Biochemist: The target is a FeS cluster biogenesis domain-containing protein from Chlamydiota.

Target sequence: MSITARAAKKYLDILQEDGKPGWGIRFEERMAGCSGFEYVLDFSEKAEENDEVFVSNGIEIHVEKNMVPRLLGSEIDYVDGLQGAGFKISNPNVRSSCGCGSSHNY

Starting nanobody, numbered sequentially: EVQLQASGGGLVQAGGSLRLSCAASRSLSAFLISGWYRQAPGKQRELVASITRVGLLNYPDSVKGRFAISRDNAENTVYLQMNSLKPEDTAVYYCNTRTRPGEEFWGQGTQVTVSS

Predicted complex (target, then binder):
């Protein structure tokens, strides 16, 4: 699990603006359309009992242990363009998408 | 209870643009994910764009590079900018929010019609 330096810097800025200094980021996968999965990022104050913790570019990434096999090797990046600014995920384990966009299969 | 008010639909020529708005009755920070779905006659409802409260963006390939989701937390409003519209984008568009426990809320649909 990793986050790019660009995304980490942006996330730290967001945490300061939101009054959450020192918080990590929660990285999850949930069921989405076409029997695939979608990614979710959320604020995470601290790791939970059933989490694995990864540290990248000064950010704690909190992932439920049962999701780690599917998400291992993923990278959180930040993009800023005319079509929108925000975080994006790349995951080397993704085999296909079902045409629902961010949905994927392993 | 959450109320979502969608607006901005209409008739537009192919190649044109529209901007959809979805005003929420509650702070957008209460929702894990906010987004837009669409449904054309005879088709399944499909995701068009979503944004999580941290700022993770999701788009299907069919709209990638043409549509942009954004939000204004001060106005509790989620936007969908639709550019380079095609006749196949014709559908009823619905805004949707989901809380972290999984509770979903839907706005009323707004019709988007793209003529050739």

Structural biologist: Every structure and outcome here is a computational prediction, with no laboratory measurement behind it.

Biochemist: How would N58→F, in the nanobody's CDR2, change engagement with the target?

Structural biologist: Predicted engagement weakens sharply. N58 hydrogen-bonds to the target's S102, which phenylalanine's side chain cannot do. The variant has no reliable pose, so blaming that bond is an inference.

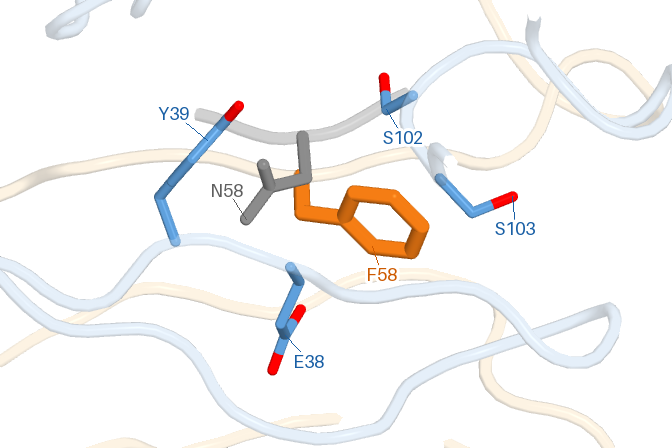
N58→F near target E38, Y39 and S102, with the old side chain gray, the new one orange and target residues blue. These views use one predicted model apiece and draw its polar contacts as dashes; the text goes by what most predictions agree on, which may be fewer bonds.

Biochemist: Should G55→W, also in CDR2, be avoided?

Structural biologist: Not necessarily; it's predicted to be about neutral. The backbone hydrogen bond to the target's F87 survives, and the ring adds packing against target I14 and F87. There is room for bulk but no clear benefit, so the parent stays.

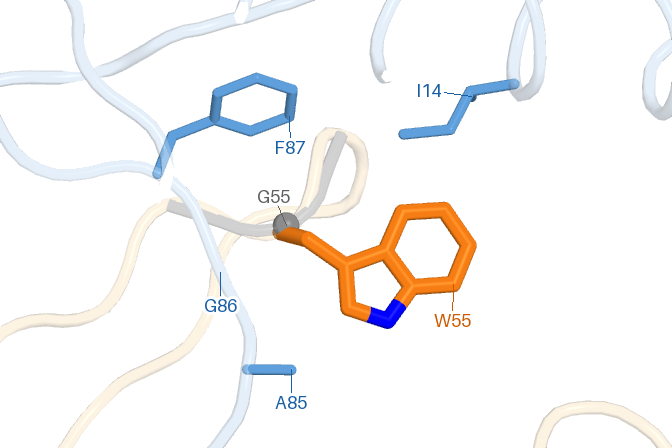
G55→W near target I14 and F87.

Biochemist: If I33→V in CDR1 accompanied N58→F, would binding suffer?

Structural biologist: Yes, predicted binding suffers. F58 rests against the target's S102 without asparagine's hydrogen bond, and the nanobody's V54 loses contact with target Y11. Residue 33 only grazes the target either way, making F58 the likelier cause.

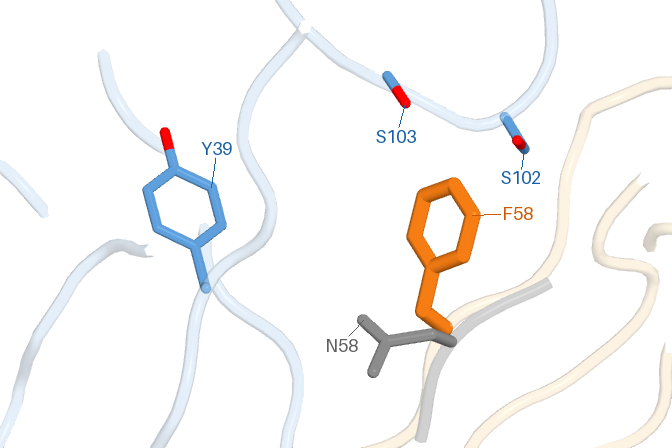
N58→F near target Y39, S102 and S103.

Biochemist: What would N58→P with R98→D, in CDR3, do to engagement?

Structural biologist: It weakens in the prediction. The pose shifts, with P58 lying against the target's F87 and K88, and residue 98 trades a salt bridge with target E38 for one with R30. The nanobody's L32 also loses its packing, so the new contacts apparently fail to compensate.

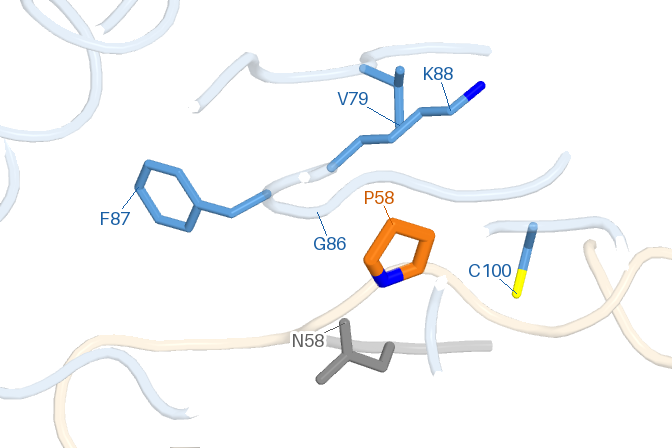
N58→P near target F87 and K88, with the old binder laid onto the new pose.

Biochemist: Should we avoid combining L56→I, L57→D and R100→K?

Structural biologist: Yes, predicted binding drops steeply, with no dependable pose. In the parent, L56 fills a largely hydrophobic patch including target V40, L41 and I89, L57 lies on target A85 and G86, and R100 pairs with target E28 and D42. Aspartate seems ill-suited to replacing a packed leucine, but the three changes cannot be separated.

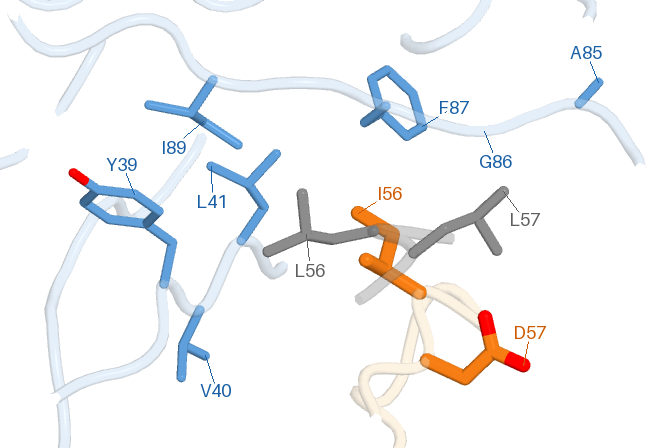
L56→I and L57→D near target V40, L41, A85, G86 and F87.

Biochemist: Would binding suffer from L57→N alone?

Structural biologist: Yes, badly, in the model. Residue 57 loses its packing on the target's A85 and G86 and its backbone bond to F87. The nanobody's G55 and Y59 lose hydrogen bonds too, suggesting that leucine holds this stretch of CDR2 against the target.

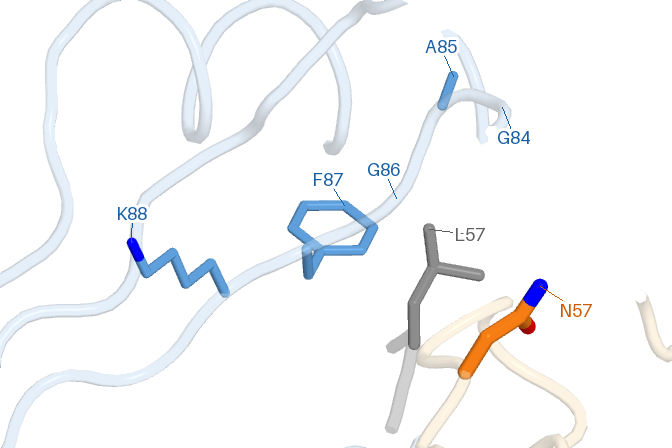
L57→N near target A85, G86 and F87.

Biochemist: How would R100→V, in CDR3, change engagement?

Structural biologist: It is predicted to weaken greatly. Arginine forms salt bridges with the target's E28 and D42, despite the positive R26 nearby. Short, uncharged valine makes no lasting contact, so those bridges probably matter.

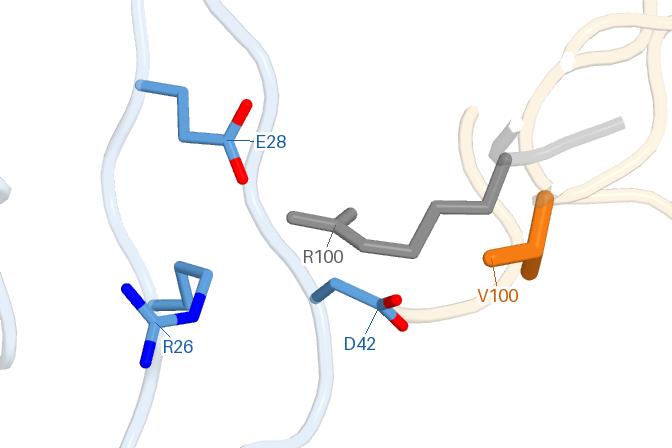
R100→V near target R26, E28 and D42.

Biochemist: Is T52→W with R53→H, both in CDR2, something to avoid?

Structural biologist: Yes, computed binding falls sharply, and no trustworthy pose emerges. T52 hydrogen-bonds to the target's L41 backbone, and R53 pairs with target D42. Tryptophan may crowd that strand, while mostly uncharged histidine is a poor substitute in a salt bridge.

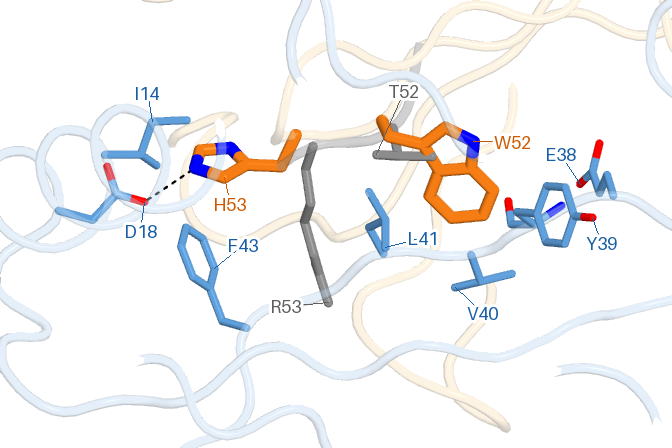
T52→W and R53→H near target V40, L41 and F43.

Biochemist: If V54→T, L57→Y and R100→P were made, would binding suffer?

Structural biologist: Yes, heavily, by prediction, and the pose is uncertain. The variant replaces L57 and R100, both already sensitive on their own. It therefore says little about threonine at 54, where valine packs among the target's Y11, L41, F43 and F87.

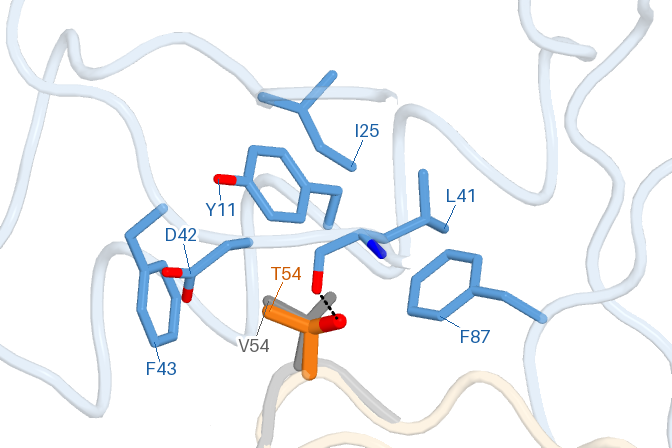
V54→T near target Y11, L41, F43 and F87.

Biochemist: How would R53→N, V54→K and L56→M affect engagement?

Structural biologist: Modelled engagement is far weaker, without a convincing pose. Asparagine gives up the charge that pairs with target D42, lysine brings charge into a mostly hydrophobic site, and methionine alters a well-packed position. Any of them could contribute.

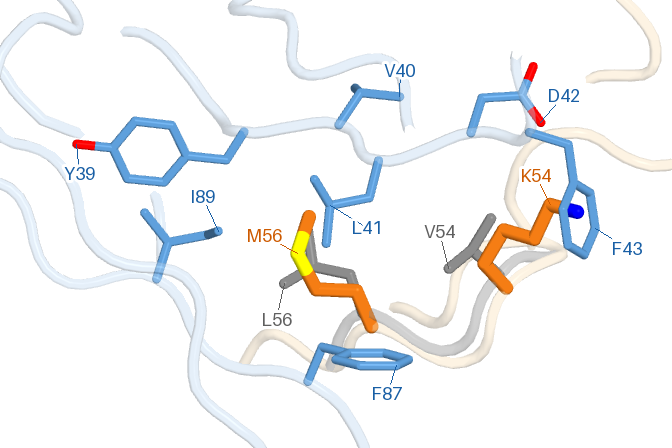
L56→M and V54→K near target L41, F43 and F87, with the variant laid onto the earlier design's pose.

Biochemist: Should I33→V, V54→T and G55→W together be avoided?

Structural biologist: No, they boost predicted binding, and this variant becomes the parent. T54 keeps valine's shape and its packing on the target's L41, D42 and F43, gives up Y11 and F87, and hydrogen-bonds to the L41 backbone. W55 covers target I14 and F87, while V33 makes no stable contact. Since G55→W alone is neutral, the new bond is a plausible explanation, but nothing isolates it.

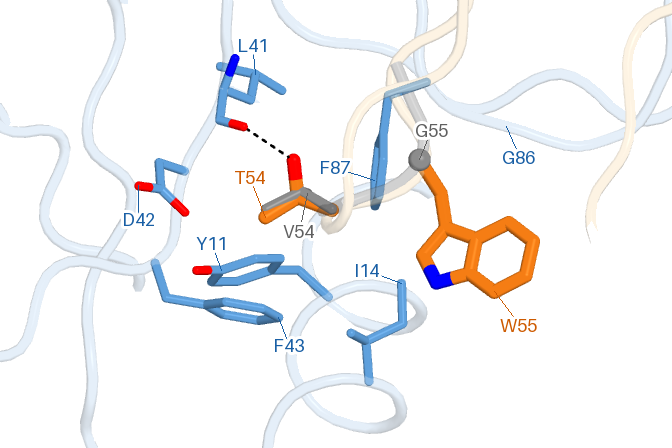
V54→T and G55→W near target I14, L41, F43 and F87.

Biochemist: Would binding suffer with L32→Y in CDR1 and T54→I?

Structural biologist: Yes, the predicted loss is large. I54 still packs but cannot make threonine's hydrogen bond. Y32 keeps leucine's contacts with target V40 and D42 and bonds to E28, while the nanobody's R100 loses both salt bridges. Tyrosine may be displacing the arginine.

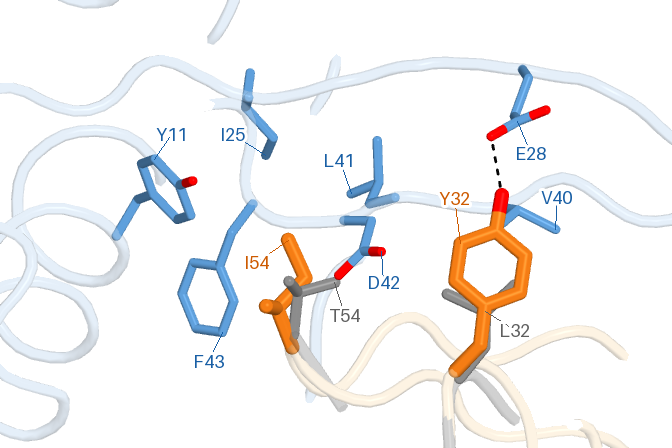
T54→I and L32→Y near target E28, V40, L41 and D42.

Biochemist: What would V33→I, S34→M and T52→S do to engagement?

Structural biologist: They weaken it in the model. CDR1 residues 33 and 34 have no persistent target contact before or after, and residue 52 goes from brushing target V40 and L41 to brushing only L41. The contacts don't explain this loss.

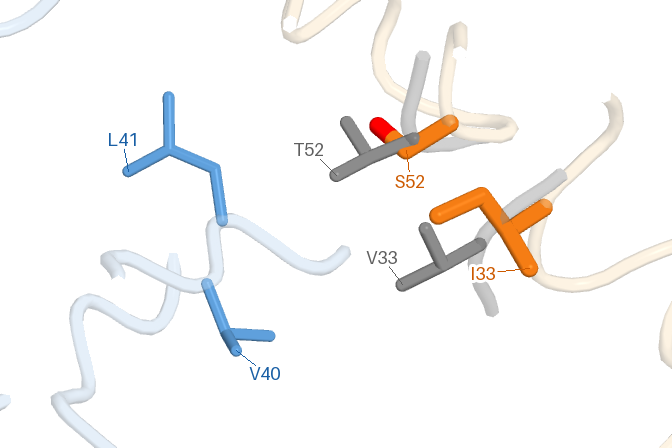
T52→S and V33→I near target V40 and L41.

Biochemist: Should T54→M with N58→M be avoided?

Structural biologist: Yes, expected binding drops sharply. In this parent, T54 and N58 hydrogen-bond to the target's backbone at L41 and Y39, and the methionines lose both bonds. M54 reaches target Y11, but the pose shifts and the nanobody's L32 loses its packing. Hydrophobic bulk seems a poor trade for those bonds.

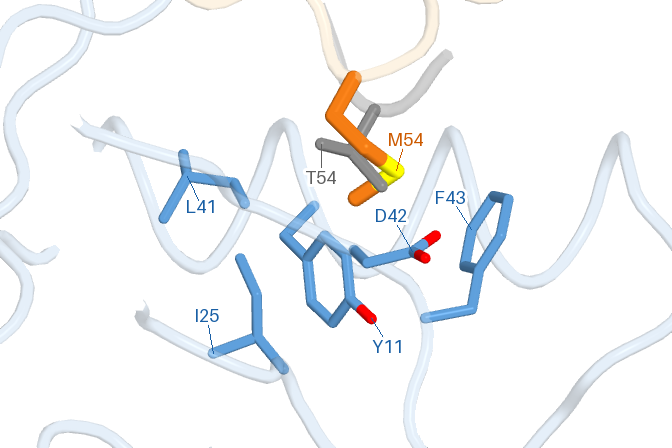
T54→M near target Y11, L41, D42 and F43.

Biochemist: If R53→P were made, would binding suffer?

Structural biologist: Yes, severely, according to the prediction. Proline touches the target's F43 but forfeits the salt bridge to D42, and the nanobody's Y59 and A68 lose hold of target Q83. Both the missing charge and a constrained backbone may be responsible.

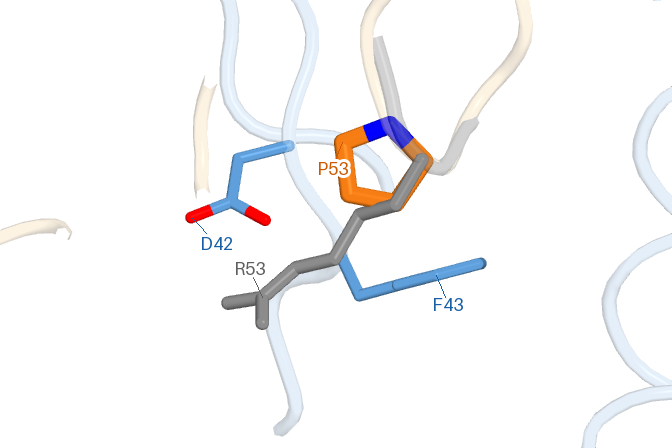
R53→P near target D42 and F43.

Biochemist: How would R100→T change engagement?

Structural biologist: Predicted engagement weakens. Threonine only skims the target's D42, and both salt bridges disappear. As with valine, a short neutral side chain apparently cannot serve this acidic pair.

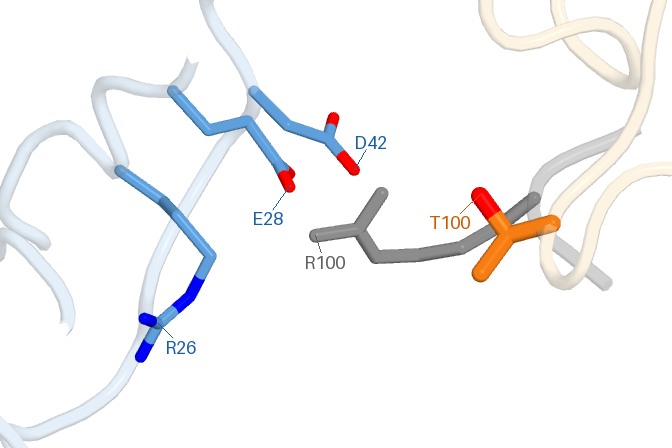
R100→T near target R26, E28 and D42.

Biochemist: Should T52→N be avoided?

Structural biologist: No, it improves predicted binding and is carried forward. Threonine has only a glancing contact in this parent, whereas asparagine hydrogen-bonds to the target's L41 backbone, probably thanks to its longer reach. The nanobody's R100 also gains packing on target D42. This gain belongs to a single change.

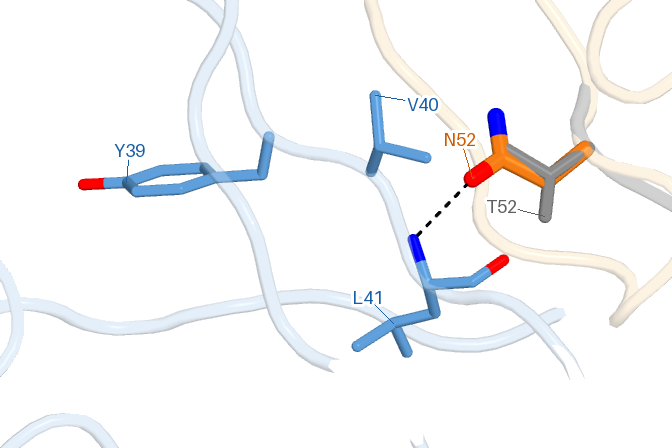
T52→N near target Y39, V40 and L41.

Biochemist: Would binding suffer with L56→A and E103→R, in CDR3?

Structural biologist: No, predicted binding actually improves, and both are kept. Of leucine's broad patch on the target, alanine retains only L41, while the nanobody's S50 gains a hydrogen bond to target E38. Residue 103 has no settled contact either way. A smaller residue 56 may let CDR2 seat differently, or the charge reversal may suit nearby target acids; neither is tested alone.

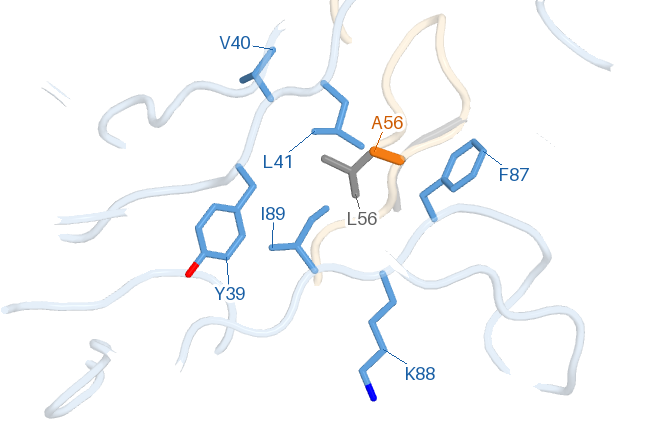
L56→A near target V40, L41, F87 and I89.

Biochemist: Which design is best overall?

Structural biologist: That variant, carrying I33→V, T52→N, V54→T, G55→W, L56→A and E103→R. Its predicted binding is far better than the starting nanobody's, with a confidently modelled interface.

Final sequence: EVQLQASGGGLVQAGGSLRLSCAASRSLSAFLVSGWYRQAPGKQRELVASINRTWALNYPDSVKGRFAISRDNAENTVYLQMNSLKPEDTAVYYCNTRTRPGREFWGQGTQVTVSS

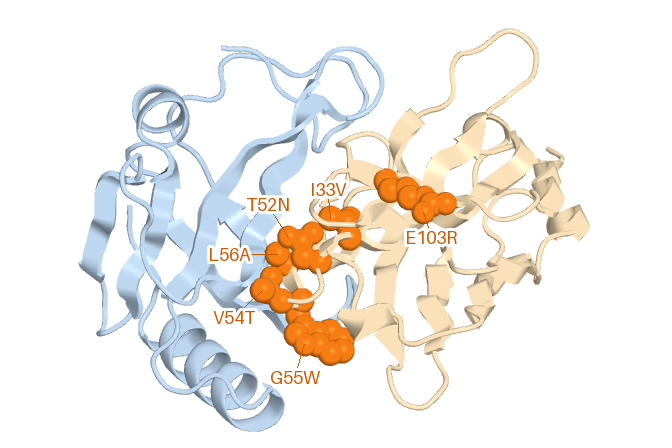
The final complex, with the target pale blue, the binder pale orange and side chains that differ from the start as orange spheres.

Biochemist: What does this target want from a binder?

Structural biologist: The predictions favor a CDR2 that hydrogen-bonds to the target's exposed backbone. Compact polar side chains suit this: the nanobody's N52 and T54 bond to target L41, and its N58 to target Y39. The nanobody's W55 and L57 add backbone bonds to target F87, with leucine's packing apparently important and tryptophan accommodated. Arginines are favored at binder positions 53 and 100, facing the target's D42 and E28, while alanine suffices at 56 in the final combination.

They disfavor proline at 53, short neutral residues at 100, asparagine at 57 and phenylalanine at 58. Larger residues at 32 and 54 and tryptophan at 52 also fare poorly, though only in combinations. Here, extra packing seems worth less than preserving backbone hydrogen bonds and salt bridges.